Scientist: The target is a DUF6471 domain-containing protein from Alphaproteobacteria, possibly just one domain of it: MAIVSDMVTIVTMEDAMSDLSKWEGQAKALLKSELKRRGVTYGQLVEKLETVGVSESEPNVRNKLSRGKFTAAFMMACLEAIDARELRL

The starting binder is an antibody Fv: VH: QVQLQQSGGGSVKPGGSLKLSCSASGFTVSSYIMSWVRQTPEKRLEWVASMFIDGVTRYPDTVKGRFTISRDTVKNIVYLQMSSLRSEDTAMYYCVREFKRIDYWGQGTTVTVSS VL: DVLLTQTPLSLPVSLGEQASISCRSSQSLLDSGSSNVFEWYLQKPGQSPKLLIYKISERASGVPDRFSGSGSGTDFTLKISRVEAEDLGIYYCFQFLKGTRTFGGGTKLEIK

Modelled complex:
């Protein structure tokens, strides 16, 4: 009884962390790819984000894109700011 | 339908204060950049304040420390508080909505600063 | 700070003629295709300004195709292929660069 419960808990937590890590890596790669395709530097992205009402610093943008732990809202703002109308998954 | 209805202009002496109001309908002021642009008697357009979606404010050096943009998201109103007014602040003041570009301009309100 | 210099200050034209308005920026606009930071506005007599062109060359909704924008770097041009009476007013260029919103000094279009 207790062994089965502990195994389910461990598997559930490990799967959730693995799933999030994979998707964070994909989000980072997609956003960096769209920036590279358009030749947009992080300094330029900061300026473009201001046109959609989002204030950021270049160090913070660099950190977010390095880690891939930015919010979906941040990613949507970046895509809108650089005129990305579609993504290839 | 988007509308920007302005009020609060008038005449004041140098060193005086005024507060302009911009009542928005058809959208929520916190969902856009809201800005103030003035037109001088010489017909020059000058940006004077912005309120970002995230609440951050921006000002040019010409008015920084004298002008304050604010918003009331319950009443859906944007304000421009102007202090230490100078004769060169005489202008038609426009409330504008921005998202990547200015897409709506209010009707304008006149501010005259003279002795 | 960015300065936008418009020429001419006043442009008299006859109906049906082409008009050309220049705007020069004191700083180069971004090389990476930051075209969404350069715009043209028209203020018709007795009205508030309205967006005419965005991203250097894209016409705003309802703007006739006789209006065209072009340019890159520091030099930008607005052309009206066949001026009509409704085109009267003051034309302003605009850019957003390095946190600052800047308007050109304006060009008044007048019918001869």
């Amino acid at each position: 009884m207790a062994i089965v419960s502990d195994m389910v808990t461990i598997v559930t937590m490990e799967d959730a962390m693995s799933d999030l890590s994979k998707w964070e890596g994909q989000a980072k790669a997609l956003l960096k790819s769209e920036l590279k395709r358009r030749g947009v530097t992080y300094g330029q992205l900061v300026e473009k984000l201001e046109t959609v009402g989002v204030s950021e610093s270049e160090p913070n943008v660099r950190n977010k894109l390095s880690r891939g732990k930015f919010t979906a809202a941040f990613m949507m703002a970046c895509l809108e700011a650089i005129d990305a109308r579609e993504l290839r998954l | 339908q988007v509308q920007l209805q302005q009020s609060g202009g008038g005449s004041v002496k140098p060193g005086g204060s005024l507060k302009l109001s911009c009542s928005a309908s058809g959208f929520t002021v916190s969902s856009y950049i809201m800005s103030w642009v003035r037109q001088t008697p010489e017909k020059r357009l000058e940006w004077v304040a912005s309120m970002f979606i995230d609440g951050v404010t921006r000002y040019p050096d010409t008015v920084k420390g004298r002008f304050t943009i604010s918003r009331d998201t319950v009443k859906n109103i944007v304000y421009l508080q102007m202090s230490s007014l100078r004769s060169e602040d005489t202008a038609m003041y426009y409330c504008v909505r921005e998202f990547k570009r200015i897409d709506y301009w209010g009707q304008g309100t006149t501010v005259t600063v003279s002795s | 700070d960015v300065l936008l210099t418009q020429t001419p200050l006043s442009l008299p034209v006859s109906l049906g003629e082409q008009a050309s308005i220049s705007c020069r920026s004191s700083q180069s606009l971004l090389d990476s295709g930051s075209s969404n930071v350069f715009e043209w506005y028209l203020q018709k007599p007795g009205q508030s300004p309205k967006l005419l062109i965005y991203k250097i060359s894209e016409r705003a909704s309802g703007v006739p195709d006789r209006f065209s924008g072009s340019g890159s770097g520091t030099d930008f041009t607005l052309k009206i292929s066949r001026v009509e009476a409704e085109d009267l007013g003051i034309y302003y260029c605009f850019q957003f660069l390095k946190g600052t919103r800047t308007f050109g000094g304006g060009t008044k279009l007048e019918i001869k």

Where do they meet?

Colleague: At an acidic site, where target Gln44, Glu50, Thr51, Val52 and Glu80 lie in helices, and Gly53, Val54, Ser55 and Asp83 in loops. Antibody residues carry H: for heavy or L: for light, numbered sequentially along each chain, while target residues have no prefix. All structures and outcomes here are computed predictions, untested by experiment. Each round modifies the template, meaning the best design so far.

Scientist: What happens with H:V56I and L:F96H together?

Colleague: The pair is computed to be unfavorable. In CDR-H2, H:Ile56 rests against Ser55 as valine does. In CDR-L3, histidine keeps phenylalanine's contact with Thr51 but not Glu50. Elsewhere, H:Arg58 gains a hydrogen bond to Ser55 and L:Lys98 a salt bridge to Glu47, but H:Asp54 loses hydrogen bonds to Gly53 and Ser55. Neither substitution can be blamed alone.

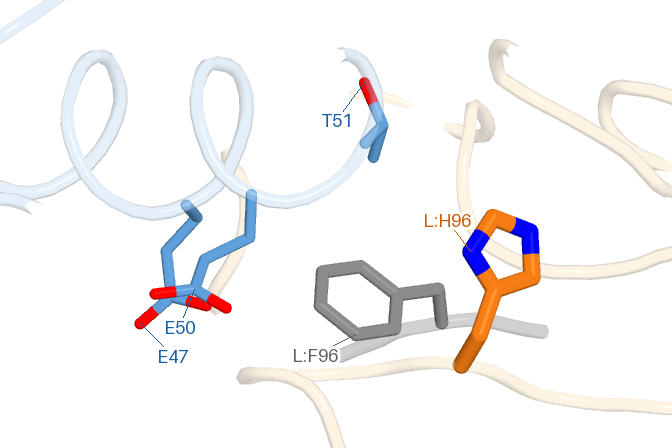
L:F96H, with the old side chain gray, the new one orange, and target Glu47, Glu50 and Thr51 blue. Only one of the repeated predictions is pictured each time, with dashes for its possible hydrogen bonds; the text counts only contacts that most of the models share.

Scientist: And L:F96L alone?

Colleague: That is computed to be favorable, and it enters the template. Leucine only grazes Thr51, whereas phenylalanine lies against both Glu50 and Thr51. Ser55 also trades a hydrogen bond with H:Asp54 for one with H:Arg58. These contacts don't readily explain the gain.

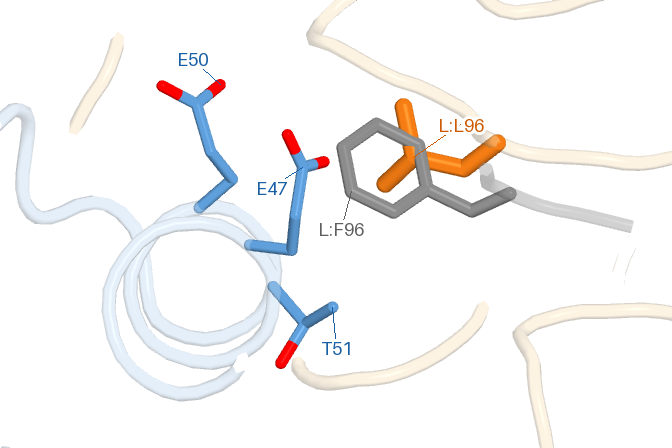
L:F96L beside target Glu47, Glu50 and Thr51.

Scientist: What about H:K100A, in CDR-H3?

Colleague: It is computed to be strongly unfavorable. The lysine forms salt bridges with Glu80 and Asp83, lies against Val52, and hydrogen-bonds to the backbones of Thr51 and Glu80. With alanine, the antibody cannot be placed reliably, suggesting that this long, positive side chain anchors it to the acidic patch.

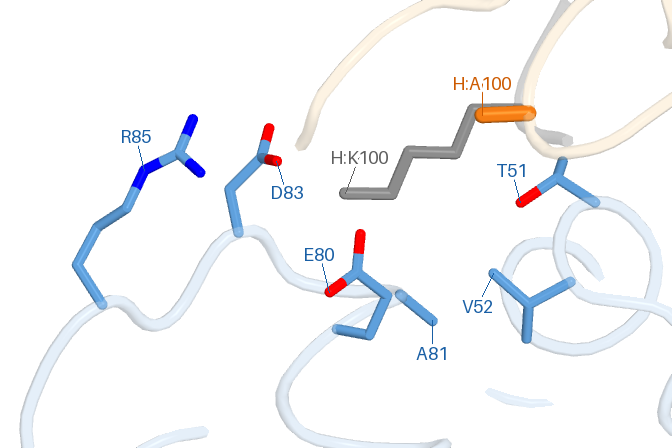
H:K100A with target Thr51, Val52, Glu80 and Asp83.

Scientist: And its neighbor, with H:F99Y?

Colleague: The computed effect is unfavorable. Tyrosine preserves the ring's packing against Val52 and Glu80 and adds a hydrogen bond to Glu80. Perhaps that bond fails to repay the cost of stripping water from the hydroxyl.

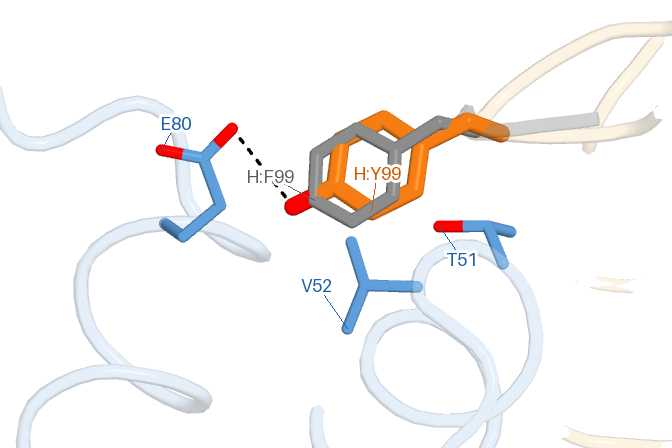
H:F99Y near target Thr51, Val52 and Glu80.

Scientist: How does H:R58Y fare in CDR-H2?

Colleague: It is computed to be very unfavorable. Tyrosine still hydrogen-bonds to Ser55 but cannot replace arginine's salt bridge to Glu50. H:Asp54 also loses its bonds to the Gly53 and Ser55 backbones, and H:Val56 leaves Ser55. The charge pair may hold this whole loop in position.

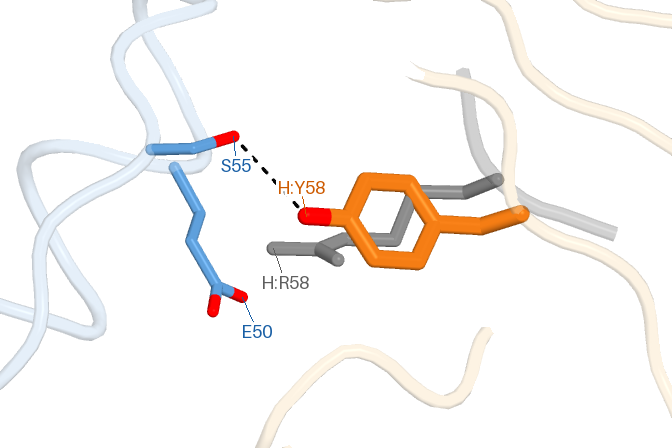
H:R58Y beside target Glu50 and Ser55.

Scientist: What does H:I33K do in CDR-H1?

Colleague: This substitution is computed to be strongly unfavorable. Isoleucine covers Thr51, Val52 and Gly53, while lysine retains only Gly53, and hydrogen bonds from H:Asp54 and H:Arg58 to the target loop disappear. Despite the acids nearby, this spot seems to suit a compact hydrophobic side chain.

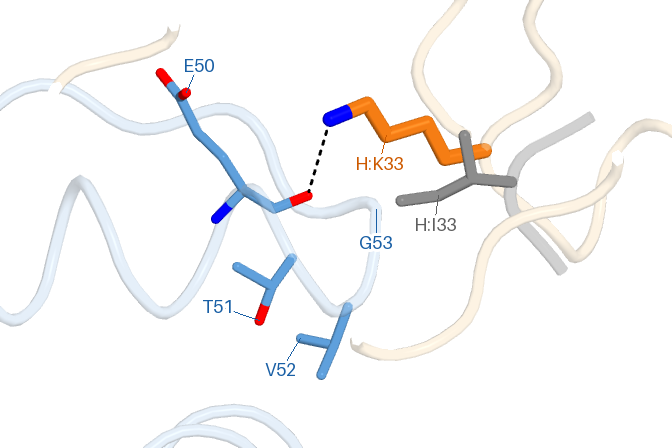
H:I33K with target Glu50 through Gly53.

Scientist: And H:I53T, in CDR-H2?

Colleague: Computationally, it is highly unfavorable. Isoleucine nestles against Gly53, their backbones hydrogen-bonded. Threonine hardly reaches that residue, and neighboring H:Asp54 loses its bonds to the target backbone. Even main-chain pairing apparently depends on the side chain that supports it.

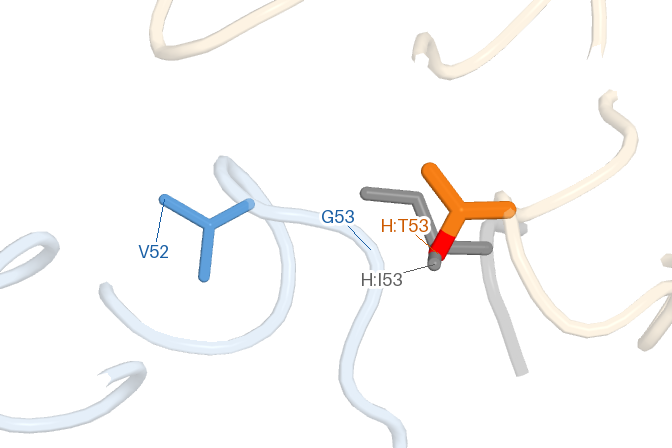
H:I53T near target Val52 and Gly53.

Scientist: What comes of L:S34T with L:V37T, in CDR-L1?

Colleague: They are computed to be about neutral, so the template stays. L:Thr34 meets Glu47, where serine has no steady contact, and L:Thr37 skims Thr51 just as valine does. The added contact brings no evident benefit.

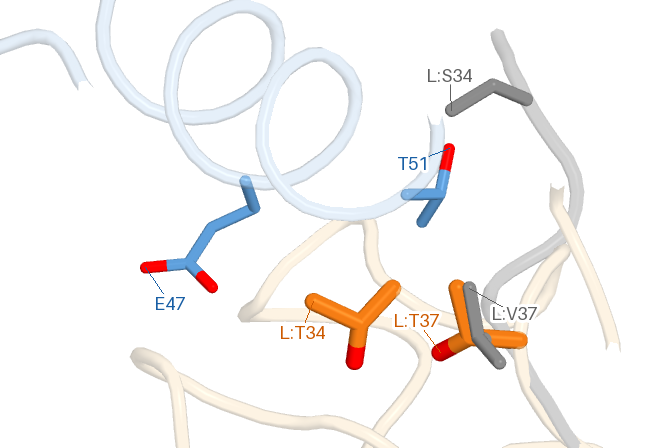
L:S34T and L:V37T near target Glu47 and Thr51, with the old binder laid onto the new pose.

Scientist: Suppose a round combines H:F52G, H:F99G and L:L97F?

Colleague: The combination is computed to be strongly unfavorable. The glycines remove one ring from Glu50, Gly53, Val54 and Ser55, and another from Val52 and Glu80. In CDR-L3, L:Phe97 loses leucine's faint contact with Glu47. CDR-L1 gains hydrogen bonds to Gln44 and Glu47, but the lost packing plausibly outweighs them.

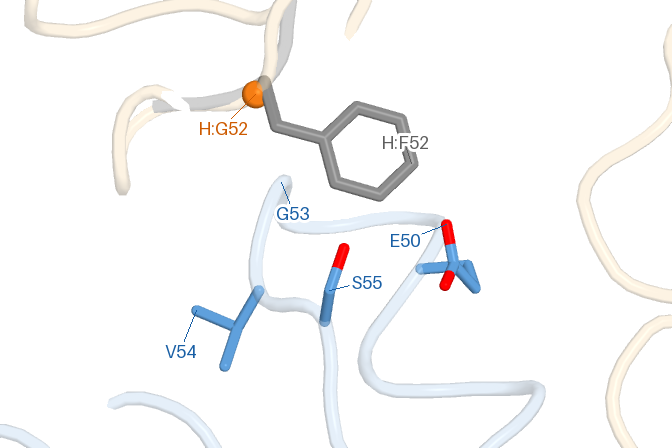
H:F52G with target Glu50, Gly53, Val54 and Ser55.

Scientist: And H:F52G with H:F99R and L:L96F?

Colleague: That set is computed to be roughly neutral and isn't kept. Glycine again gives up the CDR-H2 ring's packing. However, H:Arg99 stays against Val52 and Glu80, taking over the Glu80 salt bridge from H:Lys100, while L:Phe96 regains Glu50 and Thr51. Losing H:Phe52 thus seems tolerable in some settings, perhaps when enough packing remains elsewhere.

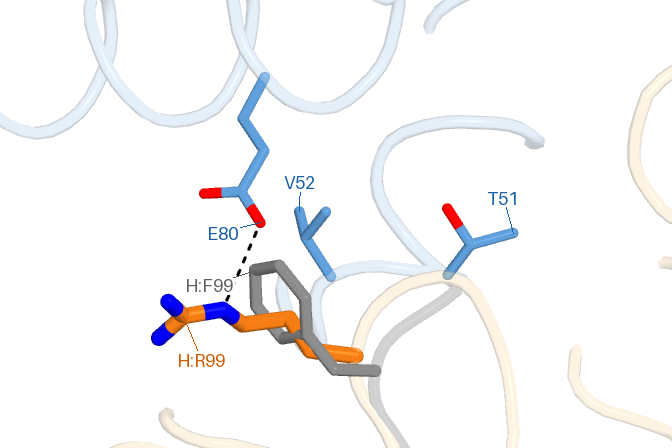
H:F99R beside target Thr51, Val52 and Glu80.

Scientist: What about H:I33Y plus L:G99E?

Colleague: Together they are computed to be very unfavorable, and no dependable pose emerges. Tyrosine may be too bulky for isoleucine's place against Thr51, Val52 and Gly53. Glutamate, replacing a CDR-L3 glycine that brushes Glu50, may be repelled by that acid. Either or both could be responsible.

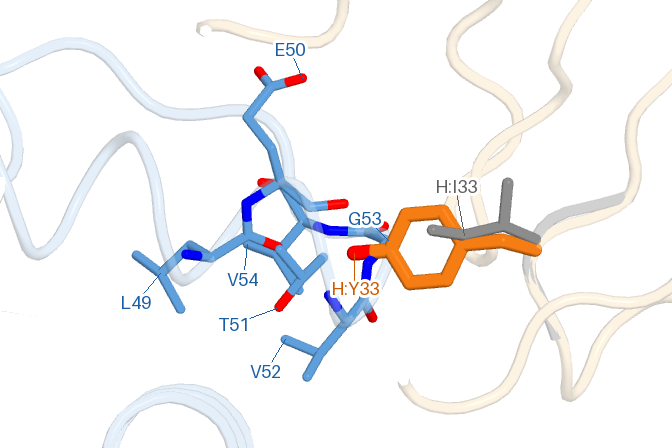
H:I33Y near target Leu49 through Val54, with the variant laid onto the earlier design's pose.

Scientist: How about L:S32A?

Colleague: The computed result is essentially unchanged, so serine stays. In the template it lightly touches Gly39 and Gln44, whereas alanine settles against Gln44. This CDR-L1 hydroxyl appears dispensable.

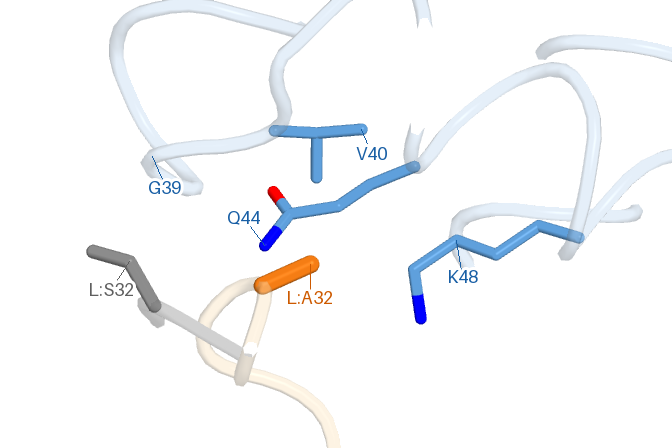
L:S32A with target Gly39, Val40, Gln44 and Lys48.

Scientist: What follows from H:K100R, L:D31S and L:K98Y?

Colleague: This round is computed to be strongly unfavorable. Arginine retains lysine's salt bridges and hydrogen bonds but loses the packing against Val52. L:Ser31 drops aspartate's slight contact with Gln44, and L:Tyr98 grazes Glu47 as lysine does. Arginine's broad tip may fit less well, or removing a positive charge near Glu47 may hurt; the effects aren't separated.

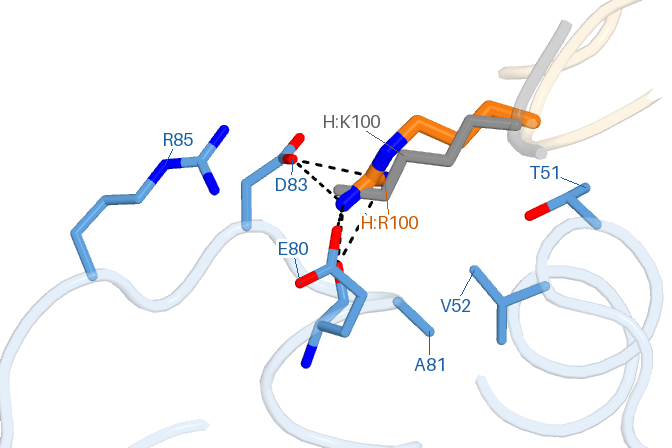
H:K100R near target Val52, Glu80, Asp83 and Arg85.

Scientist: And H:F52E, H:K100D and L:L96F?

Colleague: They are computed to be highly unfavorable, with no trustworthy placement of the antibody. One new acid replaces the ring beside Glu50, and another replaces the lysine between Glu80 and Asp83. Charge repulsion is a likely cause, though the individual effects, including that of restoring the ring near Thr51, are unresolved.

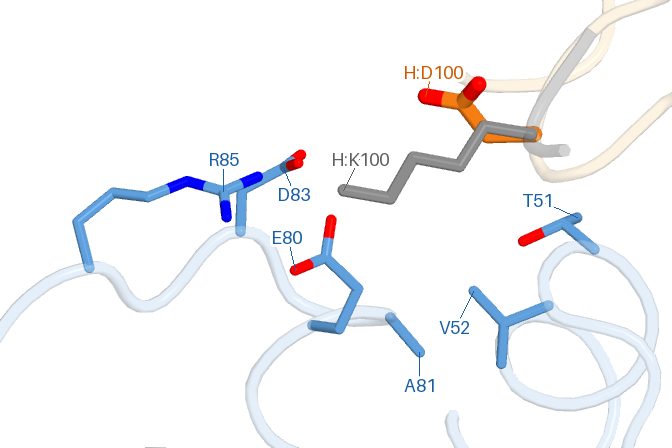
H:K100D near target Glu80, Asp83 and Arg85, with the variant laid onto the earlier design's pose.

Scientist: What do H:F52L and H:F99L do?

Colleague: The pair is computed to be favorable, and both join the template. H:Leu52 keeps Glu50, Gly53 and Ser55 but releases Val54, while H:Leu99 keeps Val52 but releases Glu80. L:Leu96 now meets Glu50, and a Ser55 hydrogen bond passes from H:Arg58 back to H:Asp54. Smaller hydrophobic side chains may let the surfaces settle together, but neither substitution earns the credit alone.

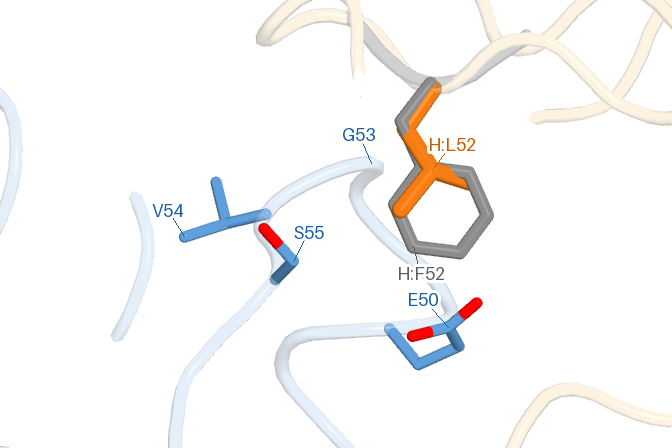
H:F52L beside target Glu50, Gly53, Val54 and Ser55.

Scientist: How do H:K100Y, L:S34K and L:G99K fare?

Colleague: The computed outcome is strongly unfavorable. Tyrosine preserves lysine's packing and hydrogen-bonds to Glu80, but the salt bridges to Glu80 and Asp83 vanish, as does the one from L:Lys55 to Asp83. L:Lys34 only brushes Asp83. L:Lys99 reaches farther than glycine, lying against Glu50 and bonding to the Glu56 backbone. Those gains probably cannot replace the lost charge pairs.

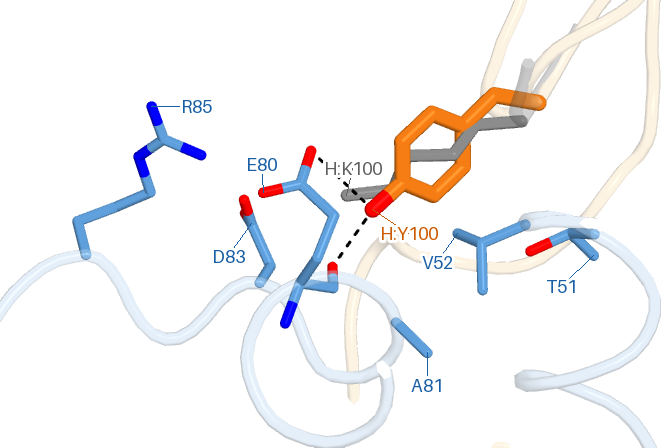
H:K100Y with target Thr51, Val52, Glu80 and Asp83.

Scientist: And H:L52T with L:N36H?

Colleague: These are computed to be very unfavorable. Threonine keeps only Gly53 of leucine's partners, and H:Asp54 loses its hydrogen bonds to Gly53 and Ser55, although H:Arg58 regains Ser55. In CDR-L1, histidine touches and hydrogen-bonds to Lys48, where asparagine has no steady partner. A loosened CDR-H2 may outweigh that addition.

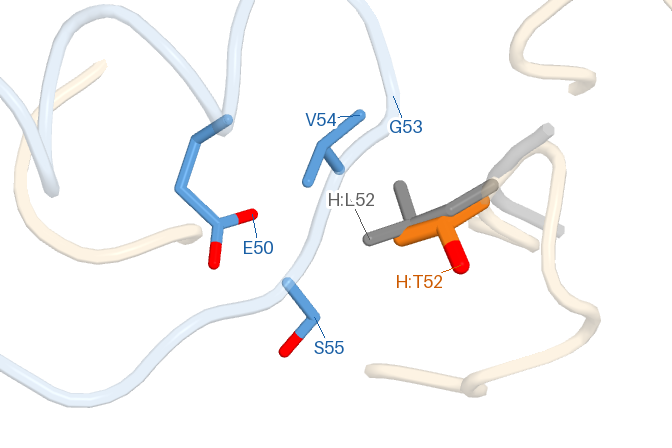
H:L52T near target Glu50, Gly53, Val54 and Ser55.

Scientist: What about H:L99F, L:L97F and L:G99R?

Colleague: This set is computed to be favorable and becomes the template. Restored H:Phe99 contacts Glu80 as well as Val52, while L:Phe97 merely skims Glu47, like leucine. L:Arg99 turns glycine's glancing contact with Glu50 into packing and hydrogen-bonds to the Glu56 backbone. Ser55 again swaps a bond with H:Asp54 for one with H:Arg58. A long, positive side chain plausibly suits this acidic edge, but its contribution isn't isolated.

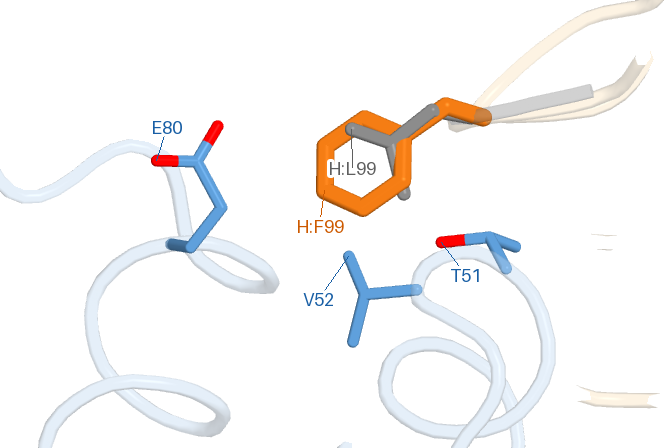
H:L99F beside target Thr51, Val52 and Glu80.

Scientist: Which design is best overall?

Colleague: That latest template, carrying H:F52L, L:F96L, L:L97F and L:G99R. It is computed to be far more favorable than the start, with a confidently predicted interface. Its sequence is: VH: QVQLQQSGGGSVKPGGSLKLSCSASGFTVSSYIMSWVRQTPEKRLEWVASMLIDGVTRYPDTVKGRFTISRDTVKNIVYLQMSSLRSEDTAMYYCVREFKRIDYWGQGTTVTVSS VL: DVLLTQTPLSLPVSLGEQASISCRSSQSLLDSGSSNVFEWYLQKPGQSPKLLIYKISERASGVPDRFSGSGSGTDFTLKISRVEAEDLGIYYCFQLFKRTRTFGGGTKLEIK

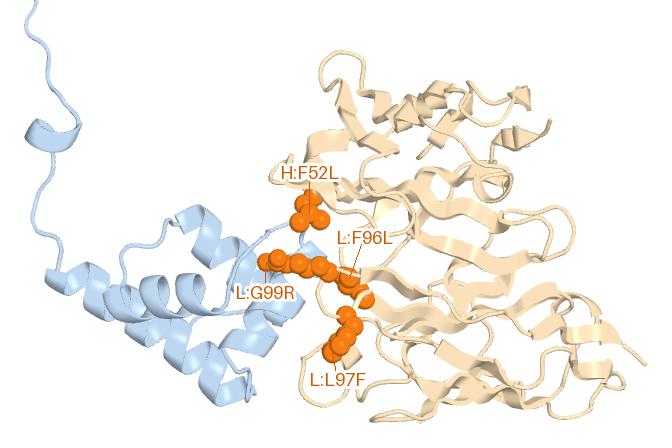
The final complex, with the target pale blue, the binder pale orange, and side chains that differ from the start as orange spheres.

Scientist: So what does this target want from a binder?

Colleague: The predictions favor positive charges placed precisely against its acids: H:Lys100 at Glu80 and Asp83, supported by L:Lys55, and H:Arg58 at Glu50. Between them, they favor hydrophobic cover for the stretch from Thr51 to Ser55, with isoleucine at H:33 and H:53, leucine or phenylalanine at H:52 and H:99, and the backbones of H:Ile53 and H:Asp54 paired with Gly53. On the light chain, they favor leucine at L:96 and, at least in combination, arginine at L:99.

They argue against replacing H:Lys100 or H:Arg58, putting lysine at H:33 or threonine at H:53, and, judging from combined substitutions, facing the target's acids with more acids or stripping both H:52 and H:99 to glycine. Extra CDR-L1 contacts bring no clear predicted benefit, so preserving the heavy chain's salt bridges, packing and backbone pairing comes first.